Scientist: The target is methylmalonyl-CoA epimerase from an unclassified Thermoanaerobacterium, and the site is mostly loops and helices.

Target sequence: MIKKIDHIGIAVKSIEEASKFYEDVLGQKVVGIETLSSENLRTAFIKIGDIDIELLEATSSDSPVAKFIEKKGEGIQHIALEVDDIEASLEKLKSKGIRLIDEAPKTGAGGSKIAFVHPKSTNGVLLELCQR

Starting minibinder, 78 residues: GLTLSQLYKIFAKALGKSKYEFVEGDDPDYVYLIDEDGDEVVISVDEAVEIIMEANPDMTRREAYSDLMRYYALLWVK

A model of the two together, with the target as the first chain:
């Protein structure tokens, strides 16, 4: 089912401001800035070995990322696990009675298929499944 | 997908007060709302999903559930 940790999503107020630490201090390249209009979200990535850091910026106060920042401030918003077959993975989790946010995949950054698990199932961690 | 503002308008129309907001509760099978008077209203997740679907007839149950939980489930994030 699970292949690896794919990325860690960090909620930030500004991708441009947050990128300065990674670029100027850690010498890492911030790439793939993308607007996901259907999610009211901008994303960017920093590649760290086989794992990405995903910077998440809300483009509207109605975004779930904006609501996250209002409640918790900037910080780690989610952990994403790569799966080889997200539809099969979701059916498996449903058959085990696992509480989900998304019972079917939706489109994520870079055209990936994604789905979130309910944080009650994961000790309060927002967990994403993604298929490349 | 529905915005949080759109969800609150849907619940306001269905539940009969002018304003509702999500609040924390004990049981994740229920949606806890607080109305404009500060009174708690509790409905099941199934009822909440049905309310959304009645307001949006083209929306599937899975879509309505996910739109609800995209905001409501955040109350369970530590």
């Amino acid at each position: 089912m699970i292949k690896k940790i794919d990325h860690i999503g960090i909620a930030v107020k500004s991708i441009e401001e947050a990128s300065k630490f990674y670029e100027d201090v850690l010498g890492q390249k911030v790439v793939g800035i993308e607007t996901l209009s259907s999610e009211n979200l901008r994303t960017a990535f920093i590649k760290i070995g086989d794992i990405d850091i995903e910077l998440l910026e809300a483009t509207s106060s109605d975004s779930p990322v904006a609501k996250f920042i209002e409640k918790k401030g900037e910080g780690i918003q989610h952990i994403a696990l790569e799966v080889d077959d997200i539809e099969a993975s979701l059916e498996k989790l449903k058959s085990k009675g696992i509480r989900l946010i998304d019972e079917a995949p939706k489109t994520g950054a870079g055209g990936s298929k994604i789905a979130f698990v309910h944080p009650k199932s994961t000790n309060g961690v927002l967990l994403e499944l993604c298929q490349r | 997908g529905l915005t949080l503002s759109q969800l609150y308008k849907i619940f306001a129309k269905a539940l009969g007060k002018s304003k509702y907001e999500f609040v924390e509760g004990d049981d994740p099978d229920y949606v806890y709302l607080i109305d404009e008077d500060g009174d708690e209203v509790v409905i099941s997740v199934d009822e909440a999903v049905e309310i959304i679907m009645e307001a949006n007839p083209d929306m599937t149950r899975r879509e309505a559930y996910s739109d609800l939980m995209r905001y409501y489930a955040l109350l369970w994030v530590k």

Colleague: The structures and binding changes all come from computation, and none is measured. Each round edits the parent sequence, meaning the best binder so far.

Scientist: True or false: Y65H with K78V costs some binding.

Colleague: False; predicted binding improves, and both edits enter the parent sequence. Binder His65 hydrogen-bonds to the target backbone at Ile101 instead of Leu100, giving up tyrosine's packing. Terminal Val78 keeps the backbone bond to target Gly124 but drops that to Lys72. Neither edit can be credited alone.

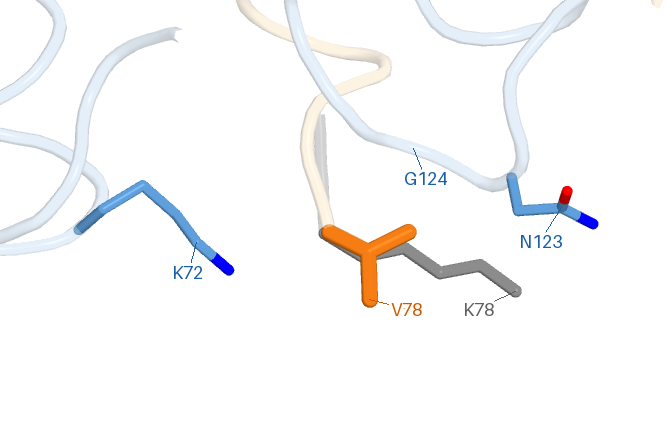
K78V beside target Lys72, Asn123 and Gly124, with the old side chain gray, the new orange and target residues blue. The close-ups each come from a single predicted structure, whose polar contacts are dashed; a bond that most other predictions lack is treated as absent in the text.

Scientist: Say what R62E with H65E does to the interaction.

Colleague: It loosens greatly in the model, so the parent sequence stays. Binder position 62 loses its salt bridge to target Glu91. Binder Glu65 pairs with target Arg99 but loses the Ile101 bond and sits near Glu103. Added negative charge probably suits this acidic patch poorly.

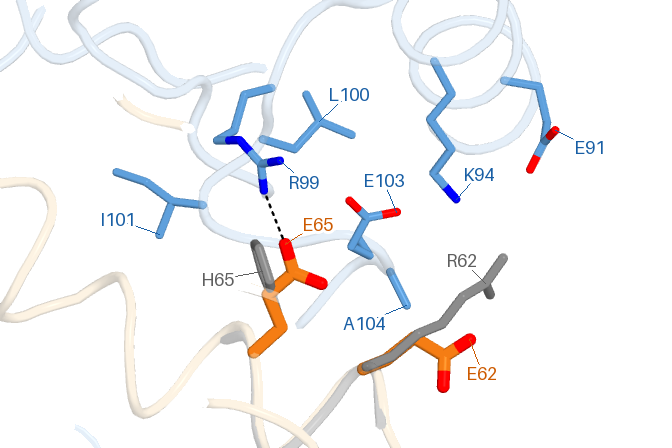
H65E and R62E near target Glu91, Arg99, Ile101 and Glu103.

Scientist: Does L4N reduce the binder's hold?

Colleague: No, the predicted hold is about the same, and the edit is not kept. In the binder's first helix, asparagine rests against target Lys67 as leucine does, suggesting this contact needs no hydrophobic side chain.

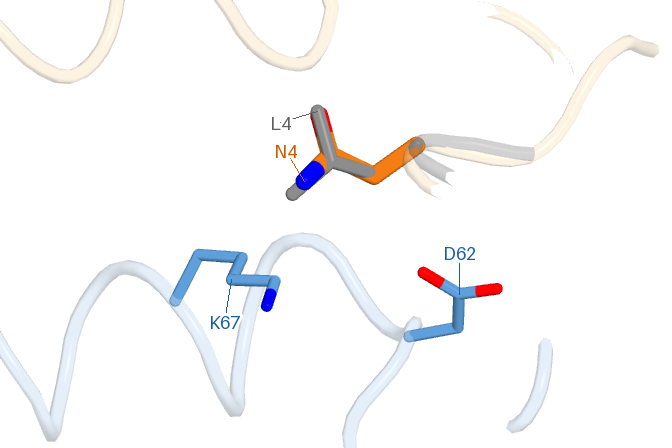
L4N beside target Asp62 and Lys67.

Scientist: Rate R62Q with L75F: helps, hurts, or neutral?

Colleague: Helps, by prediction, and both carry forward. Binder Gln62 still touches target Ala104, losing the Glu91 salt bridge but also a like-charge approach to Lys94. Position 75, also in the binder's third helix, only grazes target Lys71 either way. These contacts don't clearly explain the gain.

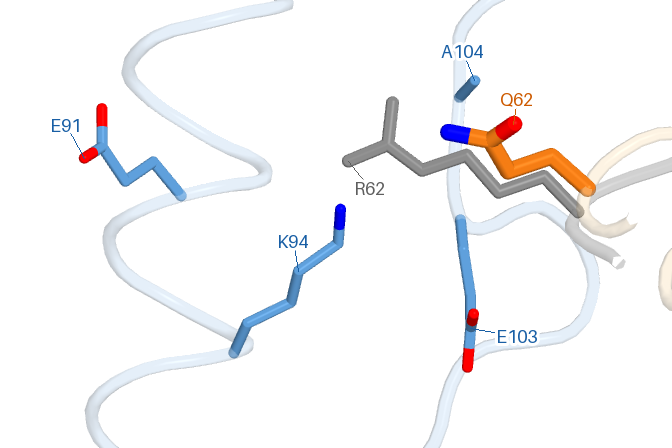
R62Q with target Glu91, Lys94, Glu103 and Ala104.

Scientist: True or false: V77Q costs some binding.

Colleague: True, predicted binding falls, so valine stays. In the binder's tail, Val77 nestles against target Lys72, Pro119 and Leu126. Glutamine keeps the latter two contacts, reaches target Phe68 and adds hydrogen bonds, but its polar amide may fit this largely nonpolar pocket poorly.

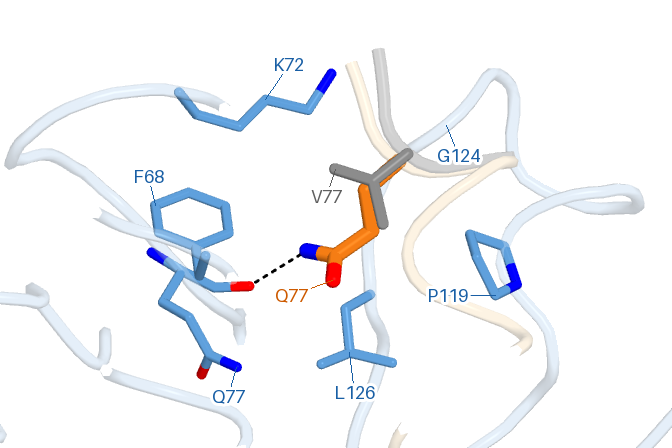
V77Q among target Phe68, Lys72, Pro119 and Leu126.

Scientist: What does Y71D do to the interaction?

Colleague: It sharply loosens the modelled interaction and is dropped. Binder Tyr71 hydrogen-bonds to the backbone of target Asp62 and lies against Pro64 and Lys67. Aspartate keeps only the Lys67 contact, adding a salt bridge there that apparently cannot replace the ring's reach and packing.

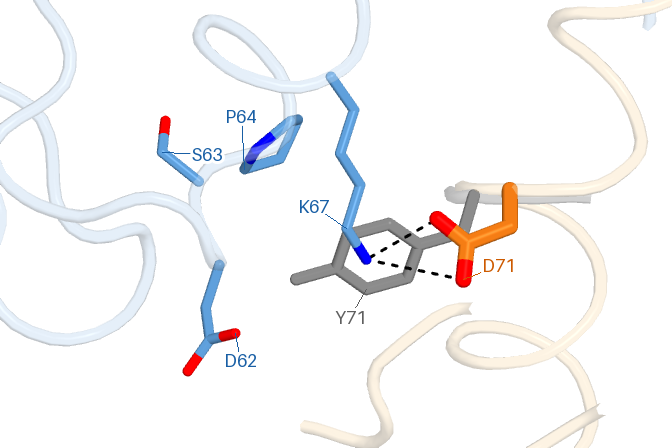
Y71D beside target Asp62, Ser63, Pro64 and Lys67.

Scientist: Do L74F and V77K together reduce the hold?

Colleague: Yes, the expected hold is far weaker, and neither is kept. In the parent sequence, Leu74 contacts target Lys67 and Phe68, while Val77 occupies its pocket. The variant cannot be placed reliably, so blaming bulk or charge is conjecture.

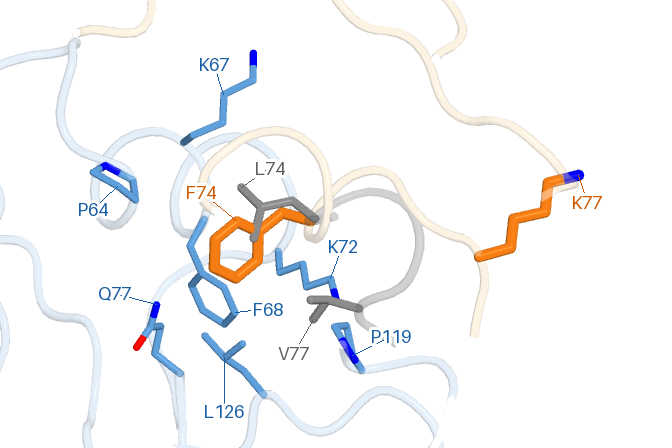
L74F and V77K with target Lys67, Phe68, Pro119 and Leu126.

Scientist: Rate G1Y with V77H.

Colleague: The pair hurts predicted binding badly and is discarded. Binder Tyr1 only brushes target Ser38 and Glu39. Binder His77 finds no stable contact, and its neighbour Val78 loses the backbone bond to target Gly124. Disruption of the tail seems the likelier cause, though it isn't isolated.

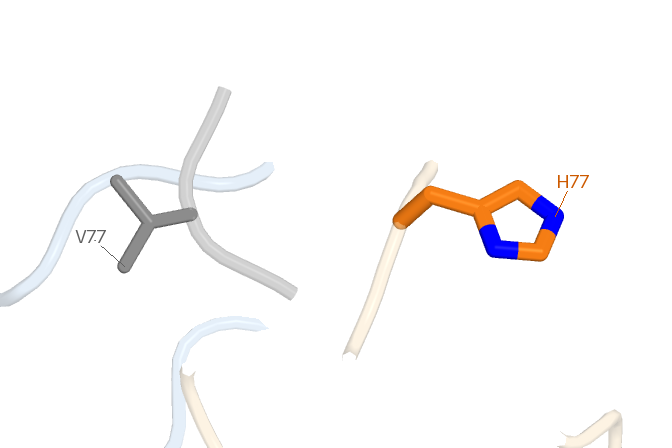
V77H, with the old binder laid onto the new pose.

Scientist: True or false: L4V with R70K costs some binding.

Colleague: False; computed binding is roughly retained, and the parent sequence stands. Binder position 4 shifts from target Lys67 to Asp62. Binder Lys70 still meets target Pro64 but lacks arginine's salt bridge to Glu39, suggesting that bridge is dispensable.

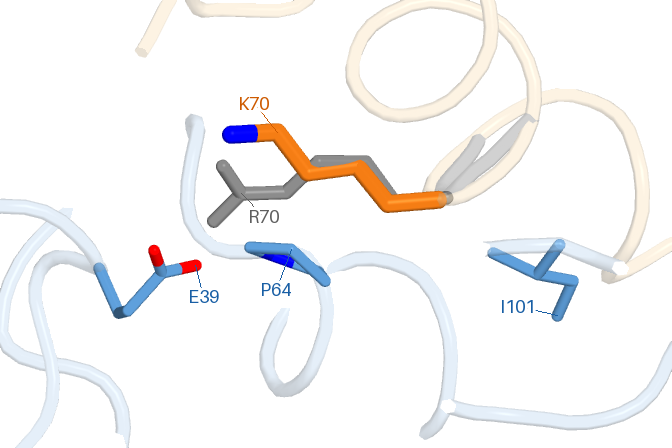
R70K near target Glu39, Pro64 and Ile101.

Scientist: Say what P28M does to the interaction.

Colleague: It tightens the predicted interaction and joins the parent sequence. In a binder loop, methionine preserves proline's contacts with target Arg99 and Lys120 and adds His118, plausibly because it is longer and more flexible. Elsewhere, binder Gly1 gains a backbone bond to target Ser38.

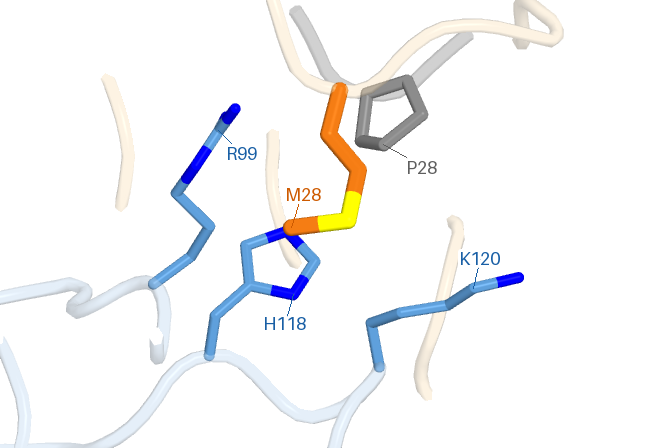
P28M beside target Arg99, His118 and Lys120.

Scientist: Does D29E with L74Y reduce the hold?

Colleague: Yes, greatly in the model, so both are dropped. Binder Glu29 preserves the salt bridge to target Arg99. Binder Tyr74 keeps target Phe68, trades Lys67 for Pro64 and Leu126, and hydrogen-bonds to target Gln77. However, binder Ala73 loses target Pro119, so the larger ring may displace the helix.

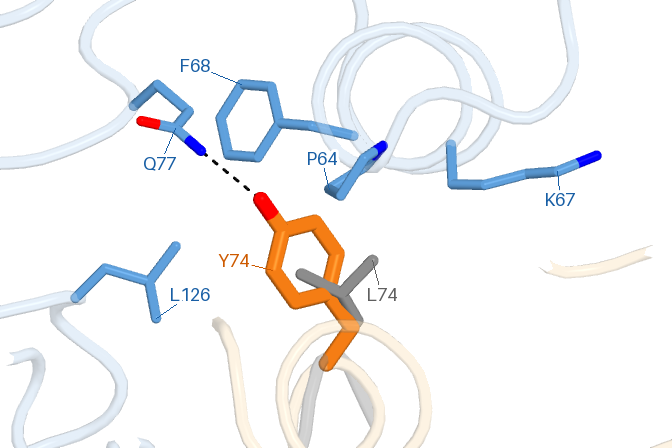
L74Y among target Pro64, Lys67, Phe68, Gln77 and Leu126.

Scientist: Does V77R help, hurt, or make no difference?

Colleague: It hurts predicted binding severely, so valine remains. Arginine gives up valine's contacts with target Phe68, Lys72, Pro119 and Leu126 without settling elsewhere, and binder Trp76 loses target Pro119. This single edit suggests the pocket cannot accommodate a long, charged side chain.

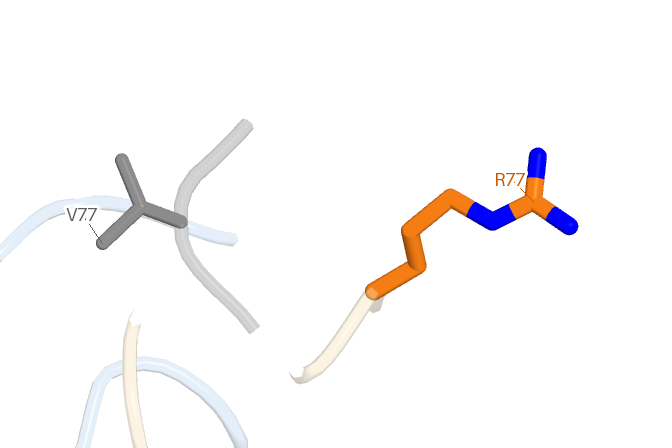
V77R, with the old binder superimposed on the new pose.

Scientist: True or false: Q62Y with L74Y costs some binding.

Colleague: True, much predicted binding is lost, and neither carries forward. Binder Tyr62 adds target Glu103 to its Ala104 contact. Binder Tyr74 again reaches target Gln77 and Leu126, while binder Tyr71 and Ala73 lose some packing. Two large losses sharing L74Y implicate it, although it never appears alone.

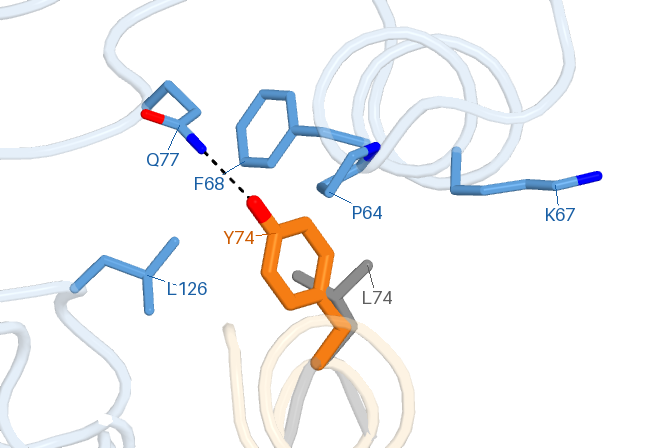
L74Y with target Pro64, Phe68, Gln77 and Leu126.

Scientist: What do S5N and A73T do to the interaction?

Colleague: They loosen it in the prediction and are set aside. Binder Asn5 keeps serine's hydrogen bonding to target Asp62, and binder Thr73 keeps alanine's contacts with target Ile101, His118 and Pro119. Binder Val78 loses a backbone bond to target Lys72, present again in the parent sequence. Otherwise the contacts explain little.

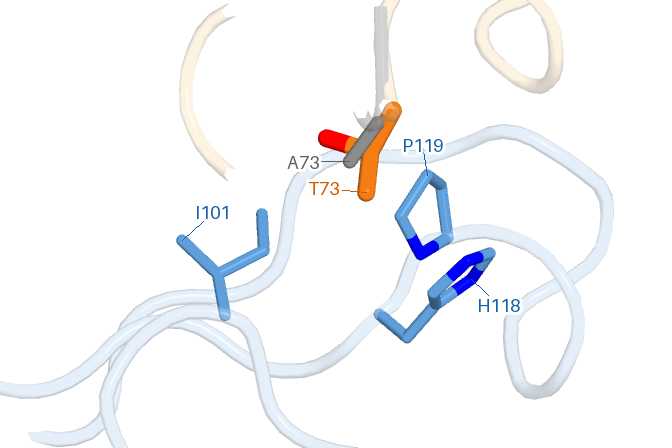
A73T against target Ile101, His118 and Pro119.

Scientist: Does S66N with M69W weaken the hold?

Colleague: Yes, the computed hold drops steeply, and the parent sequence stays. Binder position 66 moves its hydrogen bond from target Asp102 to the Glu103 backbone. Binder Trp69 spreads beyond target Ile101 to Arg99 and His118, while distant binder Ser5 loses its bonds to target Asp62. The added bulk may shift the whole binder.

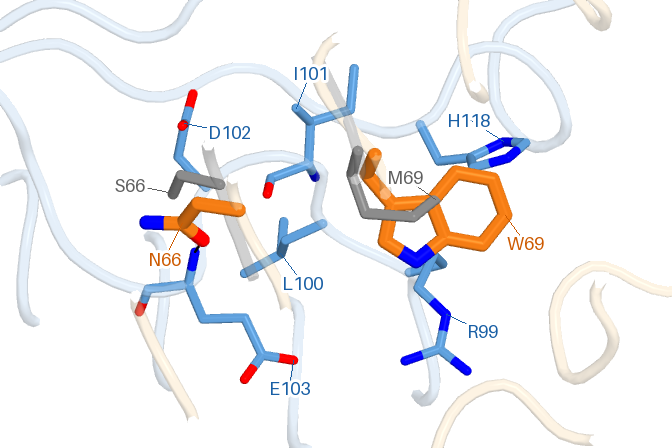
M69W and S66N near target Arg99, Ile101, Asp102, Glu103 and His118.

Scientist: Rate S5A with M69K.

Colleague: The pair hurts predicted binding greatly and is not kept. Alanine removes the hydroxyl that bonds to target Asp62, and lysine puts a charge where methionine meets target Ile101. Either could matter, but no dependable pose emerges to show how.

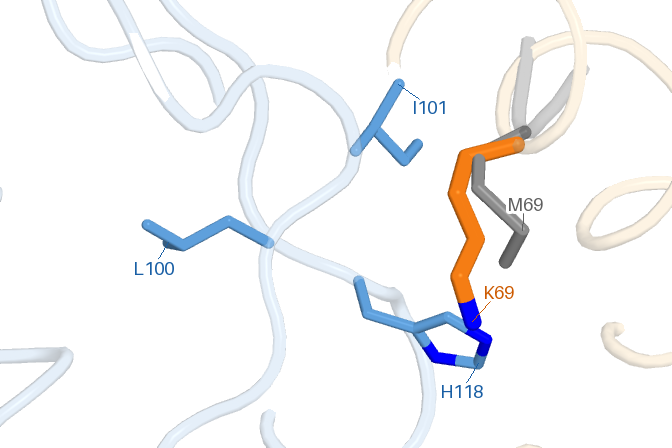
M69K laid onto the earlier design's pose, with target Leu100, Ile101 and His118.

Scientist: Which design is best overall?

Colleague: The one carrying P28M, R62Q, Y65H, L75F and K78V. Its predicted binding is far better than the starting design's, and its interface is modelled with confidence.

Final sequence: GLTLSQLYKIFAKALGKSKYEFVEGDDMDYVYLIDEDGDEVVISVDEAVEIIMEANPDMTRQEAHSDLMRYYALFWVV

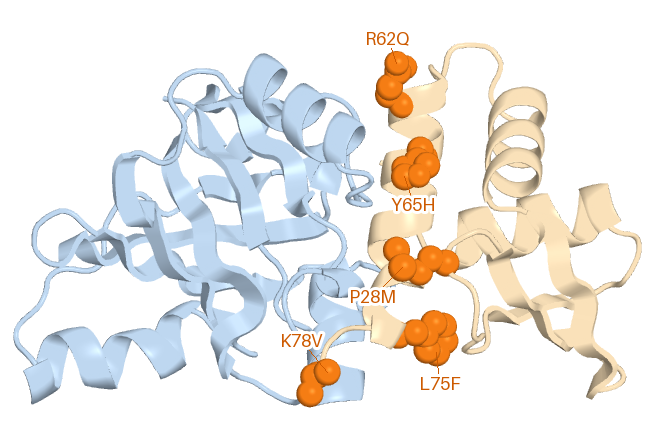
The final complex, with the target pale blue, the binder pale orange and side chains that differ from the start as orange spheres.

Scientist: What does this target want from a binder?

Colleague: The predictions favor an interface carried by the binder's third helix and tail. The clearest preferences are Tyr71, spanning the target from Asp62 to Lys67, and compact, nonpolar Val77 against target Phe68, Pro119 and Leu126. Paired edits suggest keeping binder Met69, Ala73 and Leu74 nonpolar and no larger.

Around that core, they favor a flexible methionine at binder position 28, reaching target His118. The best design also retains Trp76 against target Pro119, Asp29 paired with target Arg99, and Ser5 and Ser66 bonded to target Asp62 and Asp102, respectively. Binder positions 4 and 70 tolerate the substitutions tried.

On the binder, the predictions discourage polar or charged residues at 77, aspartate at 71, aromatic rings at 74, and acids at 62 and 65 together. A new hydrogen bond or salt bridge often fails to pay when existing packing is lost.